# Reading a nanobody interface against a DUF2063 protein

The starting design is a 118-residue nanobody directed at a DUF2063 domain-containing protein from a Gammaproteobacteria bacterium. All structures here are computed rather than measured, so read every effect on binding as a prediction.

Target sequence: MSCWPRHGVRIAPPRRCCVPALPETQERFLAAVLGRDPGAAAPWPRRRLSVYRVNARENFAGALEAAFPLLHGLMGHDEFRSMSWAYQRACPSRSGNLFHCGERLPEFLTRHLAGTGDAPLAVVAEFEWLIQQVLVAADGSAVRLWQSSLPLFALWEQYQRSGLVARLAAPAAGQVESLLIRRAADGVELQRLTSAAGSES

Starting nanobody: QVQLVESGGGLVQAGGSLRLSCAASGSSFIPILMGWYRQAPGKQRDFLAVITNTGGTDYADSVKGRFTISRDNAKNTAYLQMNSLKVEDTAVYYCAAQENPRSPPLYWGQGTQVTVSS

A model of the two together, with the target as the first chain:
């Protein structure tokens, strides 16, 4: 069981951590996050978002920060670093391909934060991992629907615009946010669907 | 496991229409998202249209106004109505489905050939 300093919960190693990435997928990931488009998010009905920019660091924590910038901002640097160490010990990278190092992070956080006030952080990790998969898809086929009770579009949009991560607002009772996430030529696009008006019969 | 089967492809003259169908099967499966993609010879697979289980849609700019996606949840089937077809619409057309709102994998059909002759 690993120790995440801010929690009394010990973390058991998962049976499987990271799946090796394909070489071409890794090249696409690196191109996407190294600044092909620094992108100013525009206040459009369908928001267009810039590719995450990352320093090519050798360590696991740097790769995780690049893949999960909202989670990093919500936790703060010190807690994120402590979490990344616990995760790395539970799910060590099995290849030199750091693209996949975050694949098991949402599951790791779900298991260790369930039933706590920090459980929404696991949902944020799921959201960012889905964005990563859309961003690095080998073809134009990566369109995904995201749904949660958390107001993630506003959080993500402000981060893209300002580089700052706001506090995550509490979910409104009975509200479900639906986001269509698709690959664009210079990053990803997120489109908020009117889930309240489109309530299903 | 989800299985997707496309049908309705074939040969059609430019200016004509075709309707593609994609039947989804699998235990207790109603895909949260279904979509259509195409791949022309020598090109990458291109996004065309998606539809959610509640009827929300989105289209690639290249087909907006000519193609219409729809679905019938009772039959677990998505449709692509293609009008005003052009020779450049010639491709293999693939159906895709997302099972869960937070699951990354898409399930793919085997594809159906559409050929538009001048």
């Amino acid at each position: 069981m690993s120790c995440w300093p801010r929690h009394g919960v010990r973390i058991a190693p998962p049976r499987r951590c990271c799946v090796p990435a394909l070489p071409e997928t890794q090249e696409r990931f690196l191109a996407a996050v190294l600044g092909r488009d620094p992108g100013a998010a525009a206040p459009w009905p369908r928001r267009r978002l810039s590719v995450y920019r990352v320093n090519a660091r050798e360590n696991f924590a740097g790769a995780l920060e690049a893949a999960f910038p909202l989670l990093h901002g919500l936790m703060g640097h010190d807690e994120f670093r402590s979490m990344s160490w616990a995760y790395q010990r539970a799910c060590p990278s099995r290849s030199g391909n750091l693209f996949h190092c975050g694949e098991r992070l949402p599951e790791f956080l779900t298991r260790h934060l369930a039933g706590t006030g920090d459980a929404p952080l696991a949902v944020v990790a799921e959201f960012e991992w889905l964005i990563q998969q859309v961003l690095v898809a080998a073809d134009g086929s990566a369109v995904r629907l995201w749904q949660s009770s958390l107001p993630l579009f506003a959080l993500w949009e402000q981060y893209q615009r300002s580089g700052l991560v706001a506090r995550l607002a509490a979910p409104a009772a009975g509200q479900v946010e639906s986001l269509l996430i698709r690959r664009a030529a210079d990053g990803v696009e997120l489109q908020r669907l009117t889930s309240a008006a489109g309530s299903e019969s | 496991q989800v299985q997707l089967v496309e049908s309705g492809g074939g040969l059609v003259q430019a200016g004509g229409s075709l309707r593609l169908s994609c039947a989804a099967s699998g235990s207790s499966f109603i895909p949260i998202l279904m979509g259509w993609y195409r791949q022309a010879p020598g090109k990458q697979r291109d996004f065309l249209a998606v539809i959610t289980n509640t009827g929300g849609t989105d289209y690639a700019d290249s087909v907006k106004g000519r193609f219409t996606i729809s679905r019938d949840n009772a039959k677990n089937t998505a449709y692509l109505q293609m009008n005003s077809l052009k020779v450049e619409d010639t491709a293999v057309y693939y159906c895709a489905a997302q099972e869960n709102p937070r699951s990354p994998p898409l399930y793919w059909g085997q594809g159906t050939q559409v050929t538009v002759s001048s």

Numbering runs sequentially along each chain, with no antibody scheme. The nanobody sits along the target's D139–Q147 stretch, which passes from a loop into a strand. Its framework residues Y37, R45, F47 and W108 cover the loop, while I32 and L33 of CDR1 and Q98 of CDR3 rest against the strand. In CDR2, D58 forms a salt bridge with target R182. CDR3 also reaches a helix, where R102 pairs with target E126 and P104 lies against target L130 and Q133.

Each round makes a mutation in the incumbent, the best nanobody so far, and is judged against it.

1. L33M, in CDR1, is predicted to impair binding. The leucine lies against target V143 and R144, whereas the methionine variant cannot be placed on the target with confidence. A branched side chain may fit here better than a flexible one, though there are no reliable new contacts to check this against. The starting design remains the incumbent.

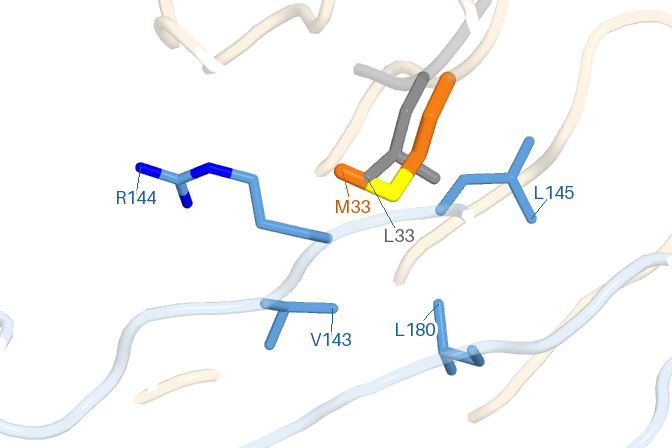
L33M is shown beside target V143, R144, L145 and L180, with the old side chain gray, the new one orange and target residues blue. Only one of the repeated predictions is pictured each time, with dashes for its possible hydrogen bonds; the text follows the consensus of the predictions, so the two can differ.

2. R102G, in CDR3, brings a large predicted loss. The arginine forms a salt bridge with target E126 and leans on target W146; with glycine, the position of the whole nanobody becomes uncertain. Removing the side chain takes away reach, contact surface and charge together, and also loosens the backbone, so no single cause can be picked out. R102 stays.

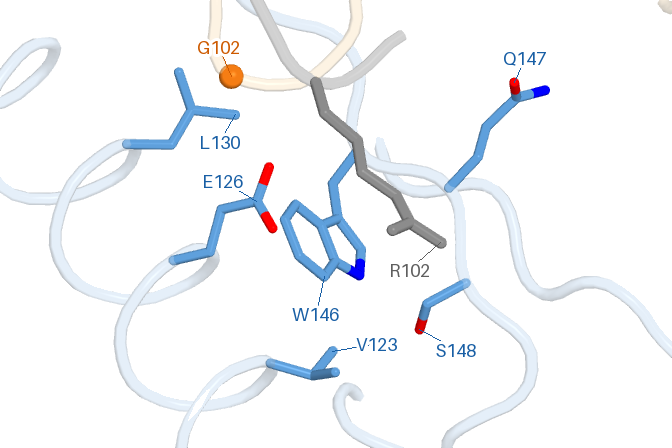
R102G is shown with nearby target residues, including E126, L130 and W146.

3. With T52S, in CDR2, predicted binding is much stronger. Threonine presses against target L145, while serine, a methyl group smaller, only grazes L145 and L193. Elsewhere, binder R45 gains a backbone hydrogen bond to target S141, and binder P101 and R102 settle against target W146 and E126 respectively, although binder V50 leaves target V143. Trimming the side chain may let the rest of the interface seat better. The S52 design becomes the incumbent.

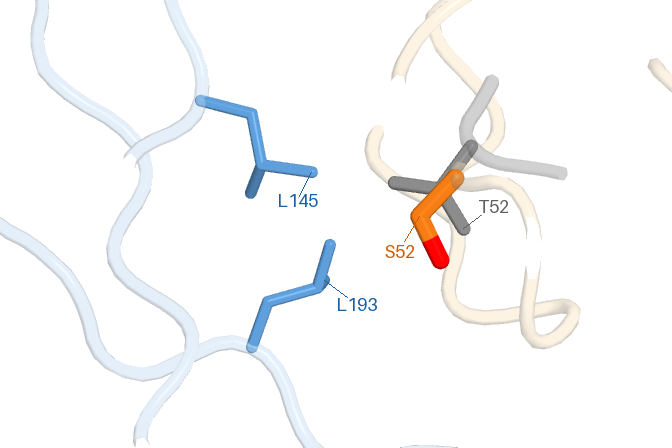
T52S is shown next to target L145 and L193.

4. T54Y, also in CDR2, is predicted to be very harmful. The threonine hydrogen-bonds to target S195 through both backbone and side chain. Tyrosine gives up those bonds and lies against target Q147 instead, and binder R45 loses its close fit with target D139. Both residues carry a hydroxyl, but tyrosine probably holds it too far out to serve the same partner. T54 is retained.

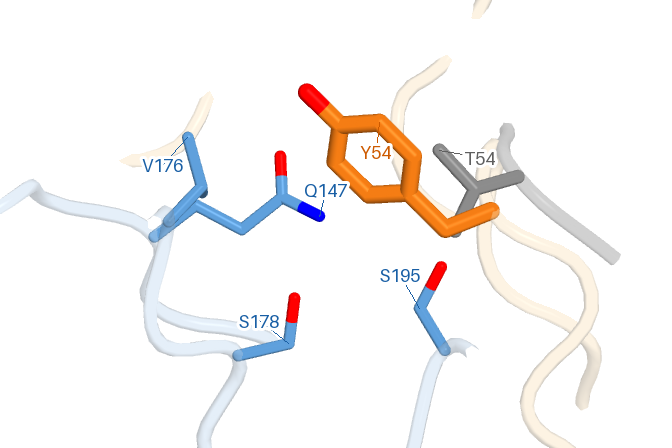
T54Y is shown among target Q147, V176, S178 and S195.

5. For S103D, in CDR3, the prediction is much weaker binding. Serine just brushes target L130, and aspartate finds no lasting partner. Binder L33 gains contact with target L180, while binder R45 slips from target D139. An unpaired charge near a hydrophobic residue could be costly, but the contacts do little to explain so large a drop. The mutation is discarded.

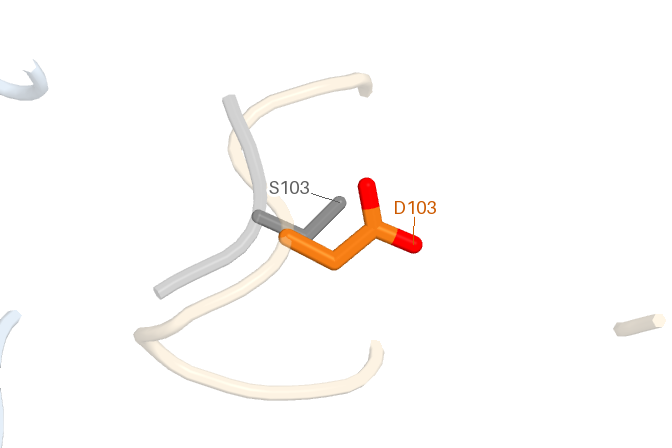
S103D is shown with no target residue close enough to be drawn.

6. G56H, in CDR2, is predicted to impair binding severely. Glycine skims target L193, T194 and A196. Histidine makes firmer contact with L193, and some other contacts appear, but binder R45 loses its backbone hydrogen bond to target S141. A plausible reading is that adding bulk so close to this target loop disturbs how the nanobody sits. The incumbent keeps its glycine.

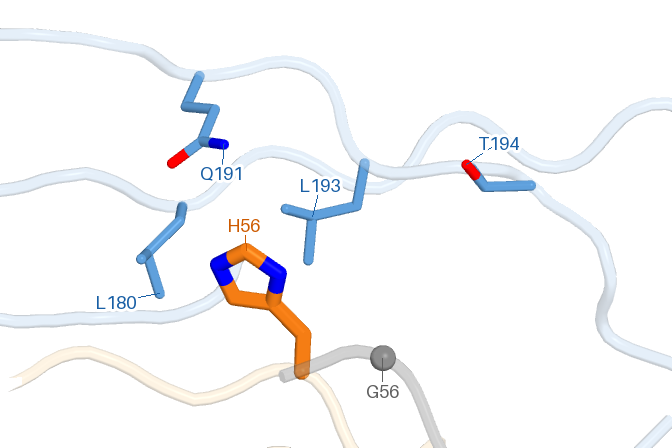
G56H is shown near target L180, Q191, L193 and T194.

7. P105G, in CDR3, is predicted to improve binding. Neither residue touches the target consistently, and the contact gained is in another loop, a hydrogen bond from binder D58 to target Q191. Swapping a constrained proline for glycine may let CDR3 adjust, though the contacts do not establish a mechanism. G105 joins S52 in the new incumbent.

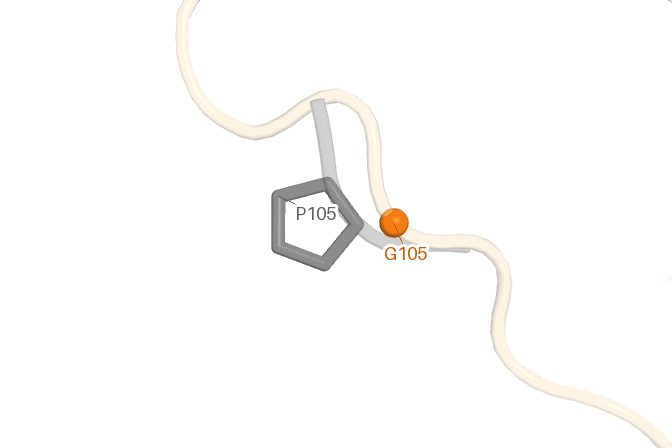
P105G is shown with no target residue near enough to appear.

8. P104T, next door in CDR3, leaves predicted binding essentially unchanged. Threonine, like proline, rests against target Q133 and makes a backbone hydrogen bond to target R144. The proline ring seems dispensable, as one might expect when a bond runs through the main chain. With nothing gained, P104 stays.

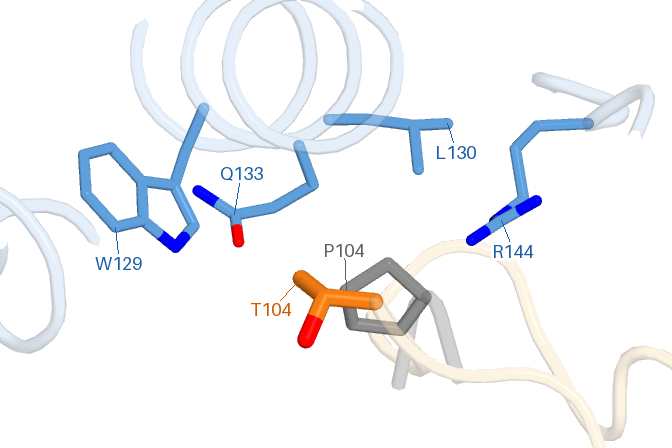
P104T is shown with target W129, L130, Q133 and R144.

9. G56I returns to CDR2, with a large predicted loss. Where glycine lightly touches the target's L193–A196 loop, isoleucine presses on L193 and the nanobody shifts. Despite new contacts elsewhere, binder Y37 loses its contact with target A142 and its hydrogen bond to the V143 backbone, and binder R45 again loses its backbone bond to target S141. Since histidine and isoleucine differ in chemistry yet fare alike, limited room or a need for glycine's backbone freedom is the likely cause. G56 is kept.

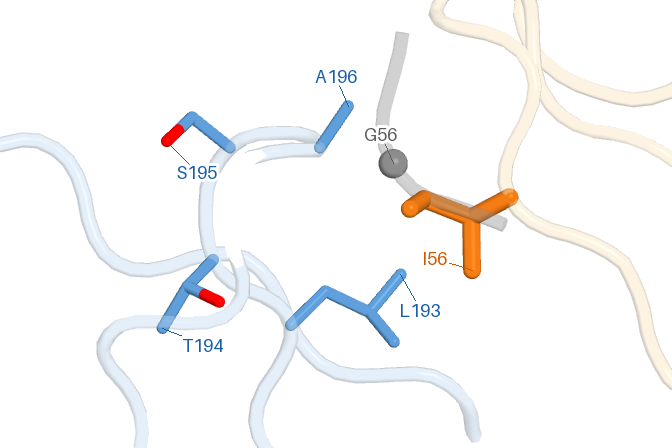
G56I is shown beside target L193, T194, S195 and A196.

10. P101F, in CDR3, is predicted to be harmless but no real help. Phenylalanine lies against target W146 as proline does, and binder P104 picks up contact with target L130. There appears to be room for an aromatic ring, but the extra hydrophobic surface earns little. The incumbent is unchanged.

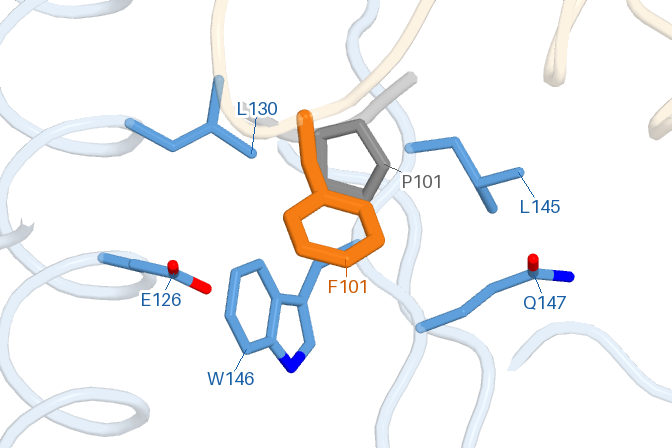
P101F is shown with target E126, L130, L145, W146 and Q147.

11. Predicted binding is far weaker with R102D, in CDR3. Arginine lies along target E126 and forms a salt bridge with it, while the aspartate variant has no dependable placement. Like glycine, aspartate lacks arginine's reach, which may explain their shared outcome. It also reverses the charge, and this round cannot separate the two effects. The arginine remains.

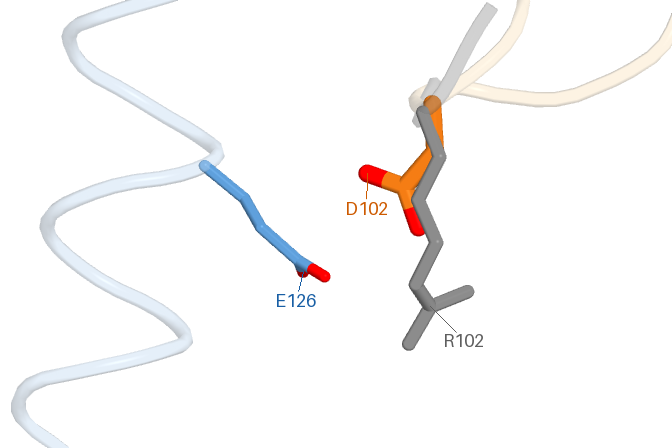
R102D is shown near target E126, with the variant laid onto the incumbent's pose.

12. N53L, in CDR2, is predicted to do considerable harm. Asparagine hydrogen-bonds to target Q147; leucine, similar in size but nonpolar, cannot do so and makes no steady contact. Binder I32 and P101 move against Q147, but binder R45 loses its salt bridge to target D139 and binder D58 its hydrogen bond to target Q191. The amide may therefore help align the wider interface. N53 stays.

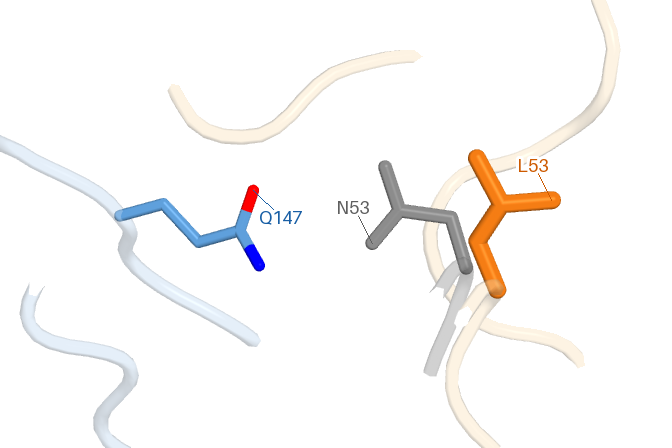
N53L is shown next to target Q147.

13. N53Y, at the same CDR2 position, also gives a large predicted loss. The asparagine's bond to target Q147 gives way to a complex too uncertain to interpret. Tyrosine can form hydrogen bonds, so together with the leucine result this suggests a need for a polar group at the right distance. Asparagine is again retained.

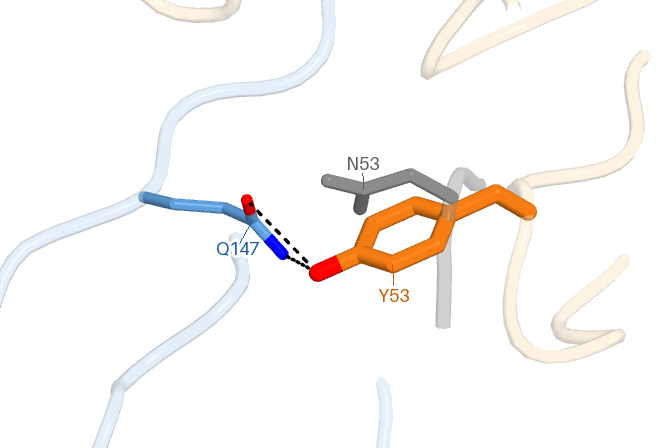
N53Y is shown alongside target Q147.

14. P101N, in CDR3, yields a predicted gain. Asparagine preserves proline's contact with target W146, adds contact with target E126 and hydrogen-bonds to the backbone of target Q147. The loop's contacts rearrange: binder Q98 and the backbone of binder S103 now hydrogen-bond to target R144, while binder P104 lets go of R144 and Q133. Because phenylalanine brings no gain here, the benefit plausibly comes from a polar group meeting the strand's backbone. N101 is carried forward with S52 and G105.

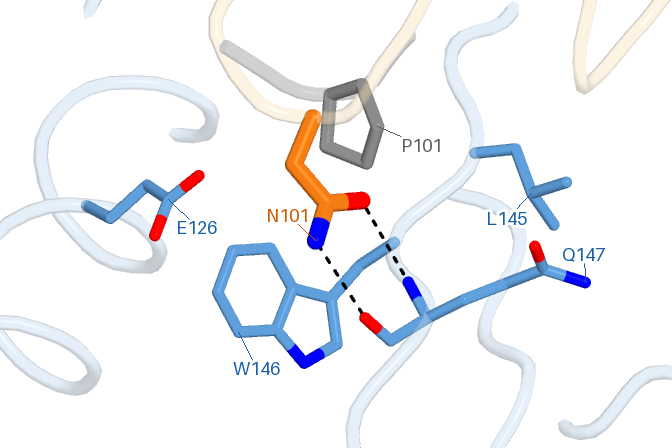
P101N is shown with target E126, L145, W146 and Q147.

15. R102E, in CDR3, is predicted to leave binding about the same. In this incumbent, arginine touches target P106 and E126, hydrogen-bonds to target T110 and forms the salt bridge with E126. Glutamate still lies against E126, despite putting like charges close together, so the salt bridge is evidently not essential in this design. Length may matter more than charge, as glutamate reaches farther than glycine or aspartate. However, those were tried before N101 was present, which could also explain the difference. The incumbent keeps R102.

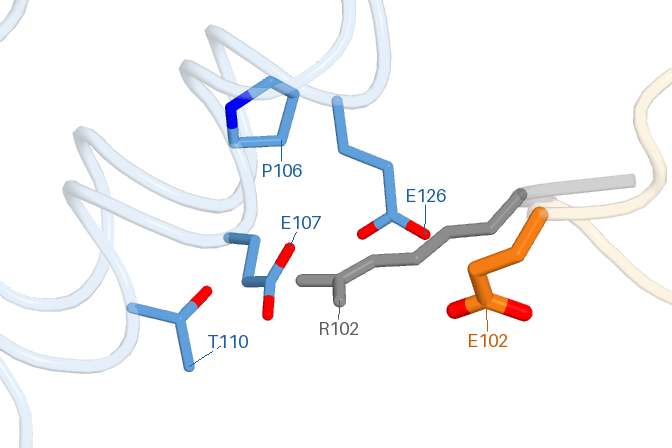
R102E is shown among target P106, E107, T110 and E126.

The best design overall is T52S+P101N+P105G. Its predicted binding is much stronger than that of the starting design, and its interface is modeled with confidence.

Final nanobody: QVQLVESGGGLVQAGGSLRLSCAASGSSFIPILMGWYRQAPGKQRDFLAVISNTGGTDYADSVKGRFTISRDNAKNTAYLQMNSLKVEDTAVYYCAAQENNRSPGLYWGQGTQVTVSS

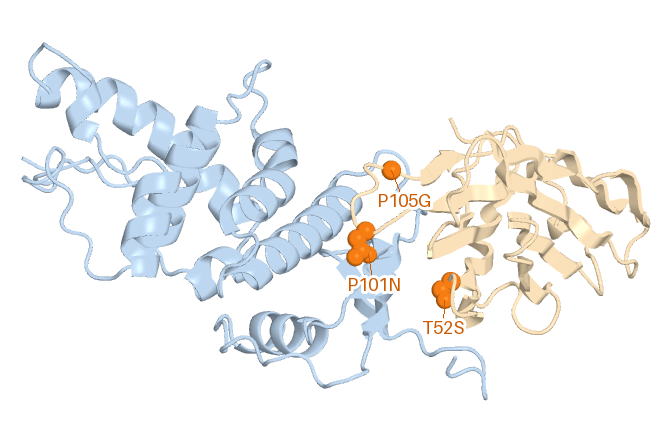
The whole final complex is shown with the target pale blue, the nanobody pale orange and the side chains of T52S+P101N+P105G as orange spheres.

The predictions favor a binder that follows the target's D139–Q147 stretch closely. Binder Y37, R45 and F47 hold the loop, I32 and L33 supply branched hydrophobic side chains against the strand, and Q98, N101 and the S103 backbone hydrogen-bond to that strand. To one side, binder D58 pairs with target R182 and Q191. Of these, only positions 33, 101 and 103 were varied, so the other roles rest on modeled contacts alone.

In CDR2, the predictions favor small residues and short polar groups: serine at 52, asparagine at 53 for target Q147, threonine at 54 for target S195, and glycine at 56. In CDR3, they favor an amide at 101, a long side chain at 102 facing target E126, and glycine at 105, while 104 accepts proline or threonine. They disfavor methionine at 33, leucine or tyrosine at 53, tyrosine at 54, bulk at 56, glycine or aspartate at 102, and aspartate at 103.